Substitutions in a minibinder against a bacterial DUF2155 domain-containing protein

The target is a bacterial DUF2155 domain-containing protein.

Target sequence: MKRLMKLVVLSSLVAIGFTTGCNEKQKQQQAVANPEPAKPPTVIVVPDDVKRKWKAVEIAVSDKQHNQQKVYTLQLGSEVKIPGSNLTLRVENFLPHFVMEGTTLTSQSNELVNPAAQIVIREDAKEIYKGWLFSLYPTTHAFQHPLYGFTLVDYLPAS

Starting binder sequence: RPRPRPAERKYKITPEQFAEADEQYRYFRDFFRGGGPLTPEQEREVDEHAYFLLDQFLERLAQ

The two are predicted to dock like this:
């Protein structure tokens, strides 16, 4: 009696992925609920006299791979693409006297007491960082990137 | 210029205001720490920055 050898070399039946009949936006099972403590929302209030006085900031961009640095002058609300990269740096707000009142971020005066610039960094179209640079406390909100560093170095009033 | 340190001033605040100041200081530190580990030098700077903000907060409470 001869035993048949079973050839199991199967076809790549990859034609299966299109029967996704599951359209239950369904009830998900109760995951173990361990929510982090709710954080109060942060609100930014830029006083009108601050908006009228300050028009731009200067941000030093360090290229860690080539040990080089370039200072960019950015108007508030503008952006620049970092040459040789897929990063875009945008400056949204400037507070010359950064303070926190509860969960509100604002400027206590128009004096350069604690200068802070709010930046947004995108990698291609994706926002990978939104936060603050502080010239007097440059490591407080250190954006970590293997190739680039960002430092607030100056501030420009409207003439 | 940062203001003189609070240790050189007397504050007349209620126990409730004192508890509020303690909560605010903790909030300042958490705000600056983000989610990652910090070097000892960064931790020192975060604490200095949070202390400066606390001093500004206490000054407002004492008025």
């Amino acid at each position: 009696m001869k035993r048949l050898m079973k050839l199991v070399v199967l076809s790549s039946l990859v034609a299966i992925g299109f029967t996704t009949g599951c359209n239950e936006k369904q009830k998900q099972q109760q995951a173990v609920a361990n929510p982090e403590p709710a954080k109060p929302p942060t609100v930014i209030v830029v006083p009108d006299d601050v908006k009228r006085k300050w028009k731009a900031v200067e941000i030093a961009v360090s290229d860690k791979q080539h040990n080089q640095q370039k200072v960019y002058t950015l108007q508030l609300g503008s952006e620049v693409k970092i040459p040789g990269s897929n990063l875009t740096l945008r400056v949204e707000n400037f507070l010359p006297h950064f303070v926190m009142e509860g969960t509100t971020l604002t400027s206590q005066s128009n004096e350069l007491v604690n200068p802070a610039a709010q930046i947004v960094i995108r990698e291609d179209a994706k926002e990978i960082y939104k936060g603050w640079l502080f010239s007097l406390y440059p490591t407080t909100h250190a954006f970590q990137h293997p190739l680039y560093g960002f430092t607030l170095v100056d501030y420009l009033p409207a003439s | 210029r940062p203001r003189p340190r609070p240790a050189e001033r007397k504050y007349k605040i209620t126990p409730e205001q004192f508890a509020e100041a303690d909560e605010q200081y903790r909030y300042f530190r958490d705000f600056f720490r983000g989610g990652g580990p910090l070097t000892p030098e960064q931790e020192r700077e975060v604490d200095e920055h949070a202390y400066f903000l606390l001093d500004q907060f206490l000054e407002r409470l004492a008025q």

All structures and outcomes described here are computed predictions, and none has been checked by experiment.

Trial 1 puts valine in place of Phe52, which rests against target Val113 and Asn114, and tyrosine in place of Arg60, which forms a salt bridge with target Glu101 and a hydrogen bond with Gln108. For this binder, the pair is predicted to hinder binding, so the starting design remains the parent, meaning the best design so far. The variant cannot be placed reliably on the target. Losing the charge pair may matter, but neither change is isolated.

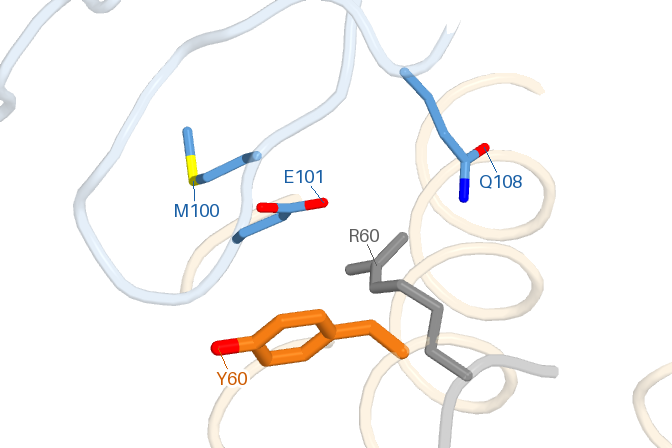
Tyrosine in place of Arg60 near target Met100, Glu101 and Gln108, with the old side chain gray, the new one orange and target residues blue. Each close-up shows one of several predicted models, with close polar atoms joined by dashes; some don't hold up in repeat predictions, and the text doesn't count them.

Trial 2 tests asparagine in place of His49, which hydrogen-bonds to target Asn114 and Thr140 and lies against Phe134 and Tyr137. The predicted effect on binding is unfavorable. No dependable pose emerges. Asparagine can form hydrogen bonds but probably cannot reproduce the ring's fit against the two aromatics.

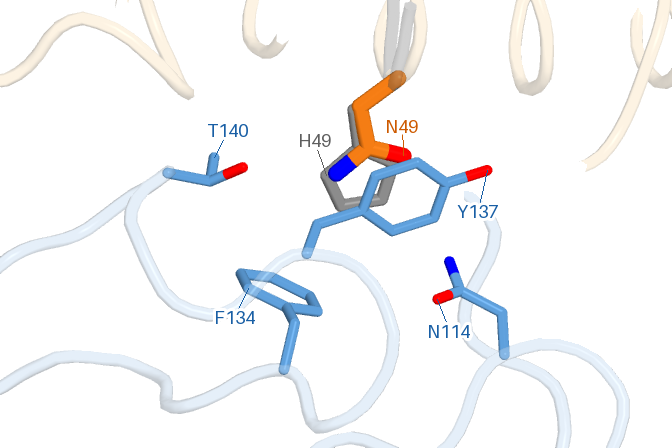
Asparagine in place of His49, overlaid on the parent's pose, with target Asn114, Phe134, Tyr137 and Thr140.

In trial 3, phenylalanine in place of Leu53 is examined, at a contact with target Phe98 and Met100. Predicted binding is diminished. The variant's placement is uncertain, but the larger, more rigid side chain may fit this hydrophobic strand surface poorly.

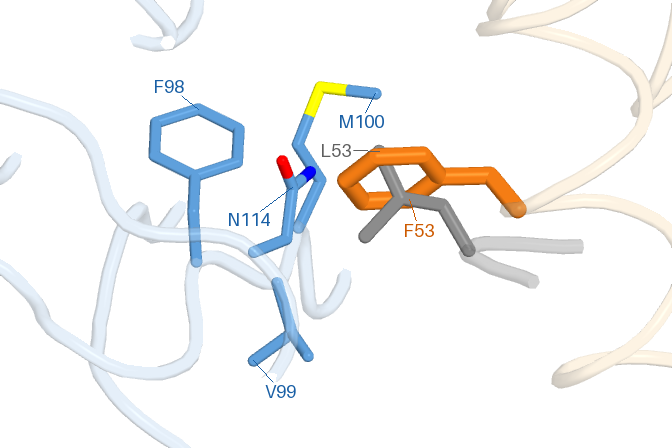
Phenylalanine in place of Leu53, with target Phe98, Val99, Met100 and Asn114.

Trial 4 has glutamine in place of Val46, which touches target Thr140. Set against the parent, its modelled binding is indistinguishable, and the change is not kept. Glutamine only grazes target residues 139 to 141. In the shifted pose, binder Gln24 gains a hydrogen bond to the backbone of target Gly102 while binder Phe32 leaves target Phe98, so gains and losses may cancel.

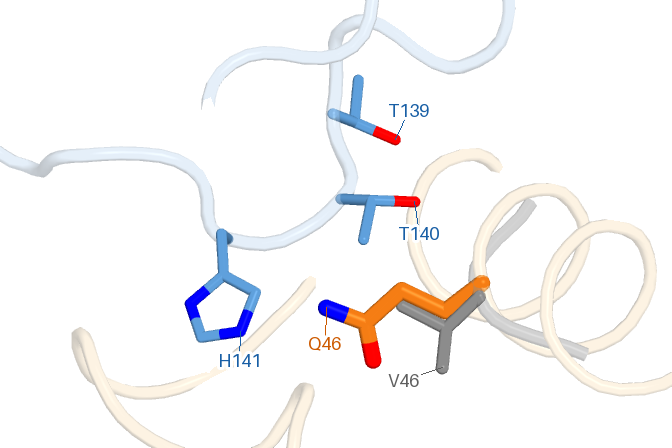
Glutamine in place of Val46, the parent overlaid on the new pose, with target Thr139, Thr140 and His141.

Trial 5 combines threonine in place of Gln24, which brushes target Met100 and Gly102, with leucine in place of Gln42, which brushes target Thr139 and Gln144. Together they are expected to hinder binding. No reliable complex is obtained, and such light original contacts do not explain the loss.

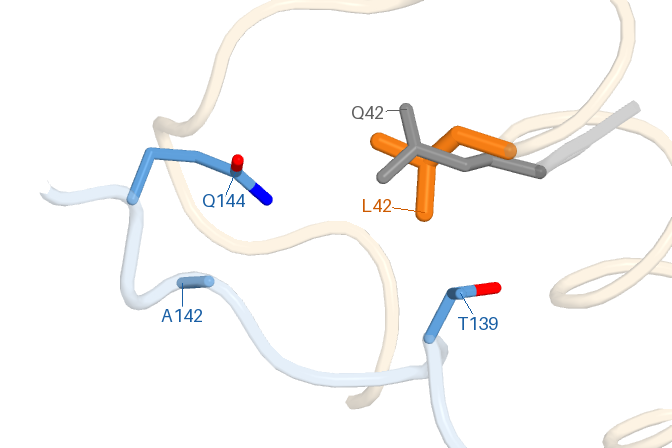
Leucine in place of Gln42, with target Thr139, Ala142 and Gln144.

Trial 6 introduces glutamate in place of Gln56, which only just reaches target His97, Val99 and Gln108. The computed effect on binding is null, and glutamine stays. Glutamate hydrogen-bonds to target His97, and a shift brings binder Phe31 against target Trp132. The cost of taking a carboxylate out of water may offset these gains.

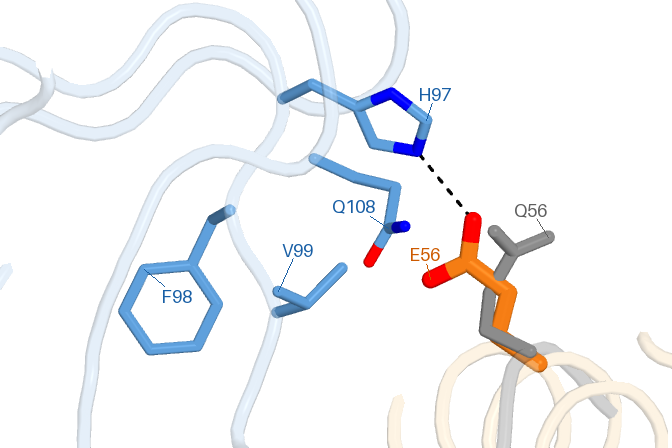
Glutamate in place of Gln56, with target His97, Phe98, Val99 and Gln108.

Trial 7 examines leucine in place of Phe52, the ring against target Val113 and Asn114. Predicted binding is essentially unaffected, and the parent stands. Leucine retains only the Asn114 contact, and binder Arg60 loses its hydrogen bond to target Gln108 as the pose moves. An aromatic ring appears dispensable here.

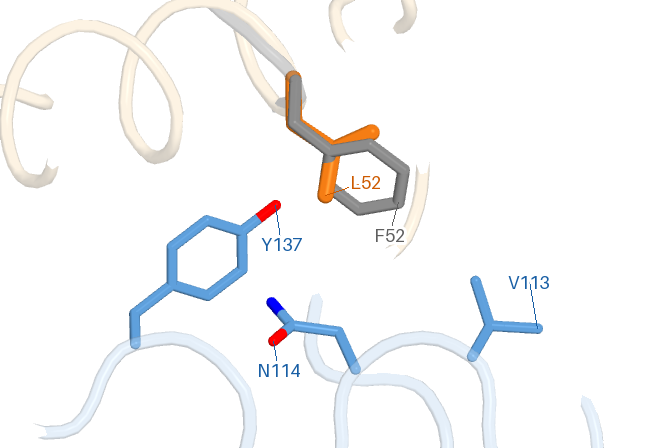
Leucine in place of Phe52, with target Val113, Asn114 and Tyr137.

Trial 8 has leucine in place of Phe32, which contacts target Phe98, Phe134 and Thr140. Against the parent, its predicted binding is superior, and it becomes the new parent. Leucine keeps the Phe134 and Thr140 contacts, and its backbone hydrogen-bonds to that of target His141, although binder Val46 leaves target Thr140. A smaller hydrophobic side chain may let the binder's second helix settle better against this target loop.

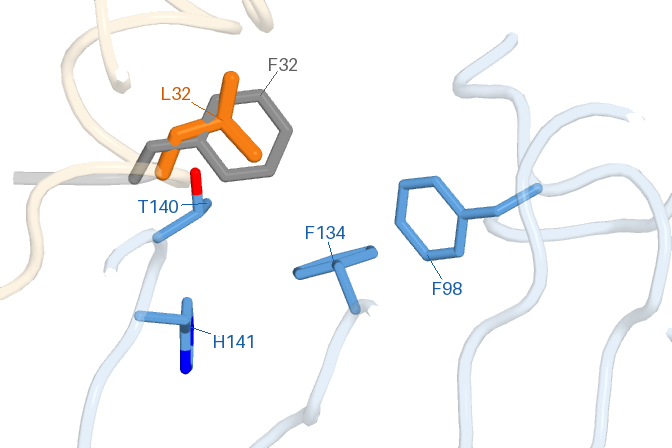
Leucine in place of Phe32, with target Phe98, Phe134, Thr140 and His141.

Trial 9 puts asparagine in place of both Phe28 and Phe31. The first touches target Met100, and the second target Pro41, Phe98, Met100, Leu105 and His141. For this binder, the pair is predicted to hinder binding. Both asparagines touch only Met100, suggesting that small polar groups cover this largely hydrophobic patch poorly.

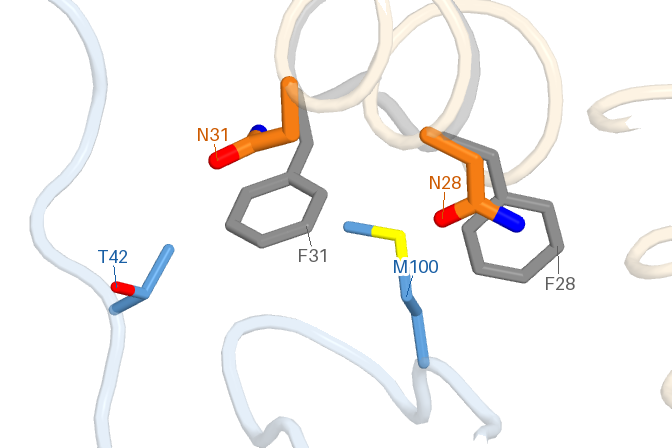
Asparagine in place of Phe28 and Phe31, the parent overlaid on the new pose, with target Thr42 and Met100.

Trial 10 tests histidine in place of Glu45, which lies against target Tyr137 and hydrogen-bonds to the Thr139 side chain and the backbone of Thr139 and Thr140. The modelled effect on binding is null, so glutamate stays. Histidine keeps only the bond to the Thr139 side chain, and the contacts do not explain why so much loss is tolerated.

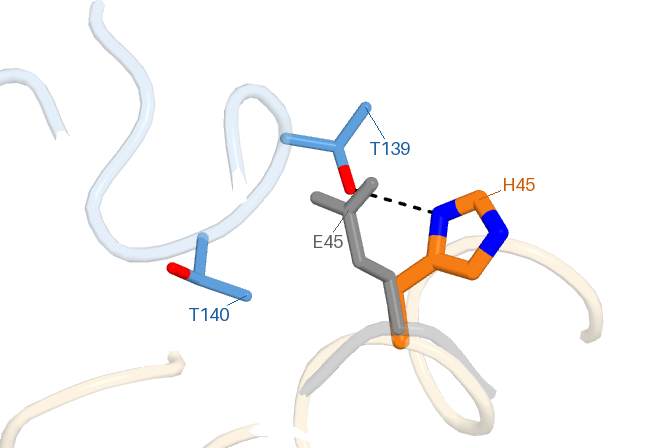
Histidine in place of Glu45, the parent overlaid on the new pose, with target Thr139 and Thr140.

Trial 11 examines asparagine in place of Leu32 with isoleucine in place of His49. Both original residues touch target Phe134 and Thr140, and the histidine also engages target Asn114 and Tyr137. Predicted binding is greatly diminished. No trustworthy pose results. Removing a hydrophobic contact and a hydrogen-bonding ring from the same patch is a plausible cause.

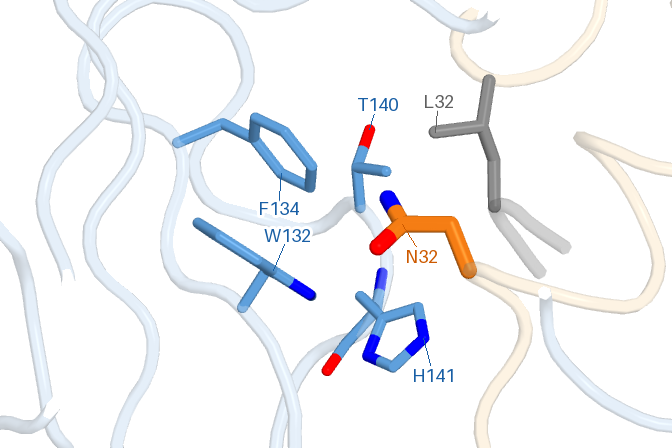
Asparagine in place of Leu32, overlaid on the parent's pose, with target Trp132, Phe134, Thr140 and His141.

Trial 12 has serine in place of Thr39, a binder loop residue with no persistent target contact. Its computed binding is indistinguishable from the parent's, and it is not retained. Although the pose shifts, serine also stays off the target, which probably accounts for the tolerance.

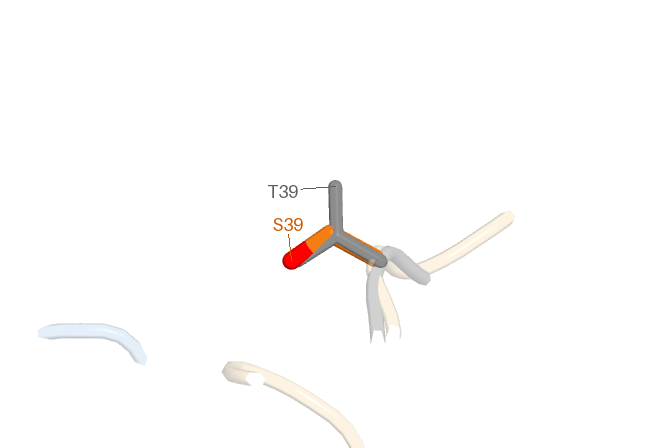
Serine in place of Thr39, the parent overlaid on the new pose, with no target residue near enough to draw.

Trial 13 puts tryptophan in place of His49, which sits among target Asn114, Phe134, Tyr137 and Thr140. The change is predicted to hinder binding severely. The variant finds no well-defined pose. The double ring is probably too bulky for the site and cannot match histidine's hydrogen-bond geometry.

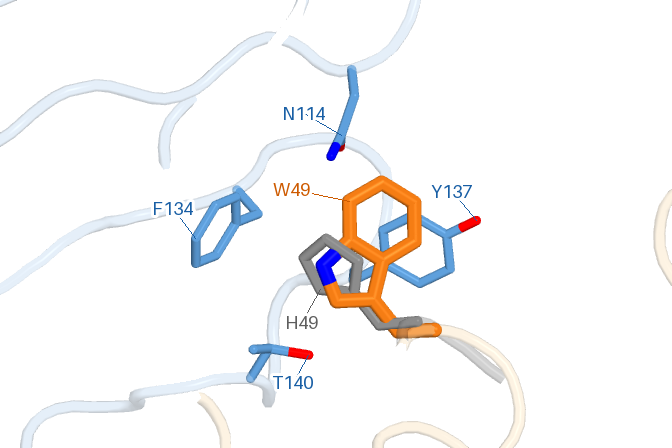
Tryptophan in place of His49, overlaid on the parent's pose, with target Asn114, Phe134, Tyr137 and Thr140.

Trial 14 tests alanine in place of Phe28, which leans on target Met100. The predicted effect on binding is favorable, and the change is carried forward. Alanine scarcely reaches Met100, but the pose adjusts and binder Gln24 hydrogen-bonds to the backbone of target Gly102. Removing bulk may let the helix sit better. This also suggests that the loss in trial 9 arises from replacing binder Phe31, or from polarity at position 28.

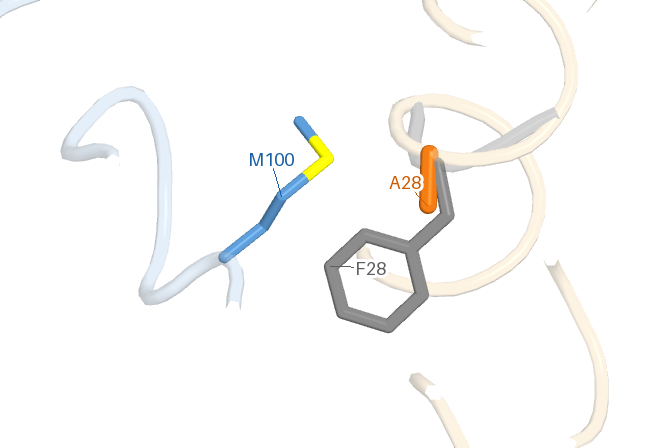
Alanine in place of Phe28, the parent overlaid on the new pose, with target Met100.

Trial 15 examines tyrosine in place of both Phe18, which grazes target Ser12, and Phe52, which contacts target Val113 and Asn114. Modelled binding is diminished. Binder Tyr18 makes no lasting contact, and Tyr52 touches only Asn114. Leucine at position 52 gives up Val113 without penalty, so an added hydroxyl at either site may be the cause instead.

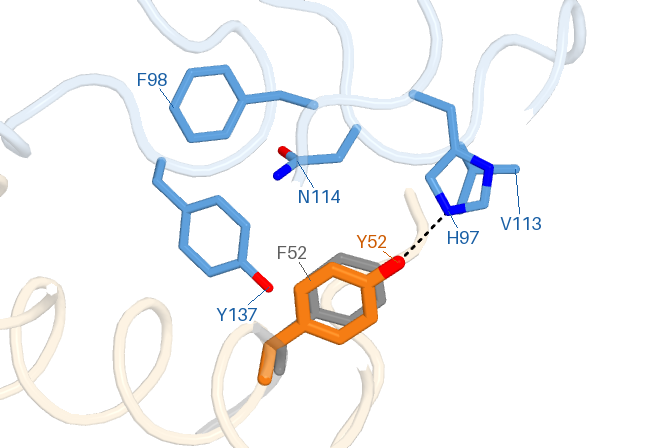
Tyrosine in place of Phe52, with target His97, Phe98, Val113, Asn114 and Tyr137.

Trial 16 has serine in place of Arg26, which lacks a stable target contact, and tyrosine in place of His49, the hydrogen-bond partner of target Asn114 and Thr140. Compared with the parent, its predicted binding is inferior. Serine remains off the target. Tyrosine keeps the aromatic packing and the Asn114 bond but not the Thr140 bond, and binder Leu32 loses its backbone bond to target His141. The longer side chain may displace the binder, though its effect is not isolated.

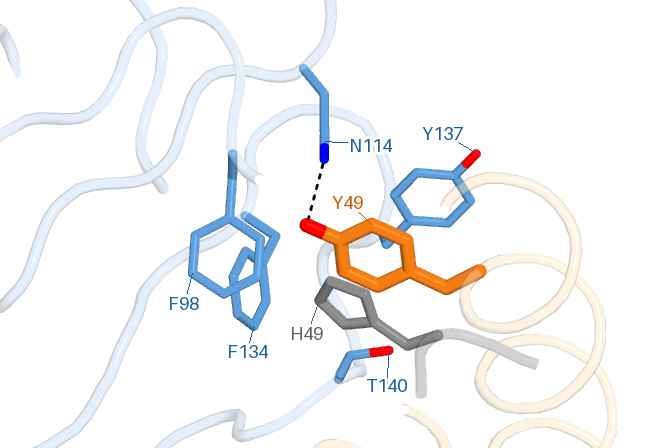
Tyrosine in place of His49, with target Phe98, Asn114, Phe134, Tyr137 and Thr140.

Trial 17 combines aspartate in place of Phe18, which skims target Ser12, with leucine in place of Tyr27, which rests on target Met100 and Thr103. For this binder, the pair is predicted to help binding, and both changes enter the parent. Aspartate makes no persistent contact, while leucine lies against target Gly102 and Thr103. Binder Glu45 gains contact with target Pro138 and a hydrogen bond to Thr140, although binder Leu32 loses its backbone bond to target His141. Leucine may suit the Gly102 loop better, but either change could be responsible.

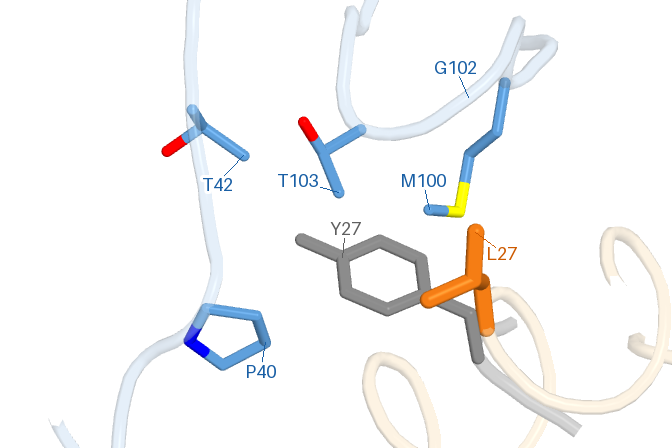
Leucine in place of Tyr27, with target Pro40, Thr42, Met100, Gly102 and Thr103.

Trial 18 tests valine in place of Phe31, which covers target Phe98, Met100, Leu105 and Trp132, with tyrosine in place of Arg60, which pairs with target Glu101 and hydrogen-bonds to Gln108 and the Met100 backbone. The predicted effect on binding is strongly unfavorable. Valine reaches only Met100 and Leu105, and tyrosine holds no steady contact. Lost aromatic packing and lost polar bonds may both contribute.

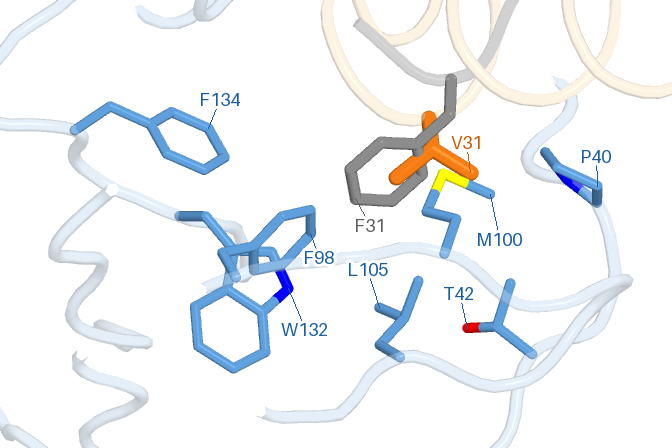
Valine in place of Phe31, with target Pro40, Thr42, Phe98, Met100, Leu105, Trp132 and Phe134.

Trial 19 examines glutamate in place of Leu58, a residue of the binder's third helix with no regular target contact. Computed binding is essentially unaffected, and leucine stays. Glutamate likewise does not engage the target, so its charge probably remains in solvent.

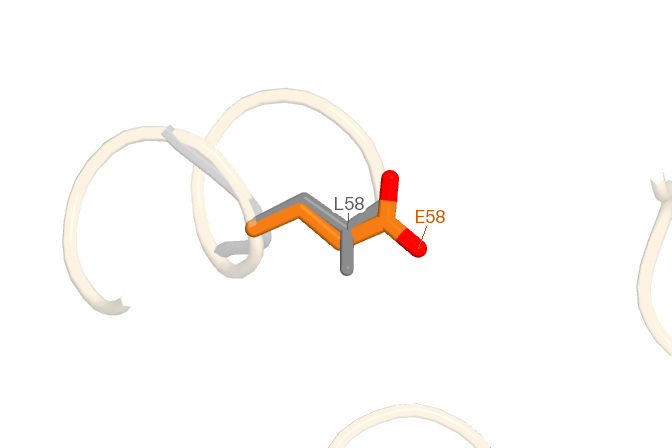
Glutamate in place of Leu58, with no target residue near enough to draw.

The best design overall is that of trial 17, with aspartate in place of Phe18, leucine in place of Tyr27, alanine in place of Phe28 and leucine in place of Phe32. Its predicted binding is far better than that of the starting design, and its interface is modelled with confidence.

Final binder sequence: RPRPRPAERKYKITPEQDAEADEQYRLARDFLRGGGPLTPEQEREVDEHAYFLLDQFLERLAQ

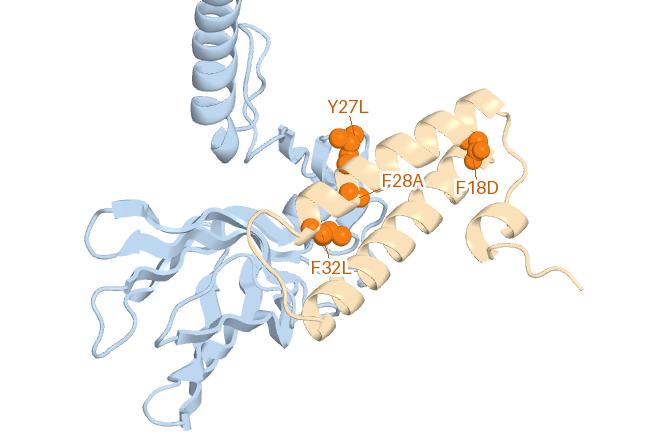
The whole final complex, with the target pale blue, the binder pale orange and the side chains that differ from the start as orange spheres.

The predictions favor a binder that covers the target's hydrophobic strand residues and hydrogen-bonds to the adjoining loops. On the binder's second helix, they favor a large aromatic, Phe31, over target Phe98, Met100, Leu105 and Trp132, flanked by smaller nonpolar residues: Ala28, Leu32 and, on the evidence of a paired change, Leu27. Binder Gln24 adds hydrogen bonds to the target backbone at Met100 and Gly102.

On the third helix, they favor the compact polar ring of His49 among target Asn114, Phe134 and Tyr137, the aliphatic Leu53 against target Phe98 and Met100, and the positive Arg60 beside target Glu101 and Gln108. Other binder positions are more permissive: 45 accepts glutamate or histidine at target Thr139, 52 phenylalanine or leucine at target Asn114, and 56 glutamine or glutamate at target His97. The predictions argue against replacing binder His49 or enlarging Leu53 to phenylalanine. From paired changes only, they also disfavor shrinking Phe31, making position 32 polar and exchanging Arg60 for tyrosine.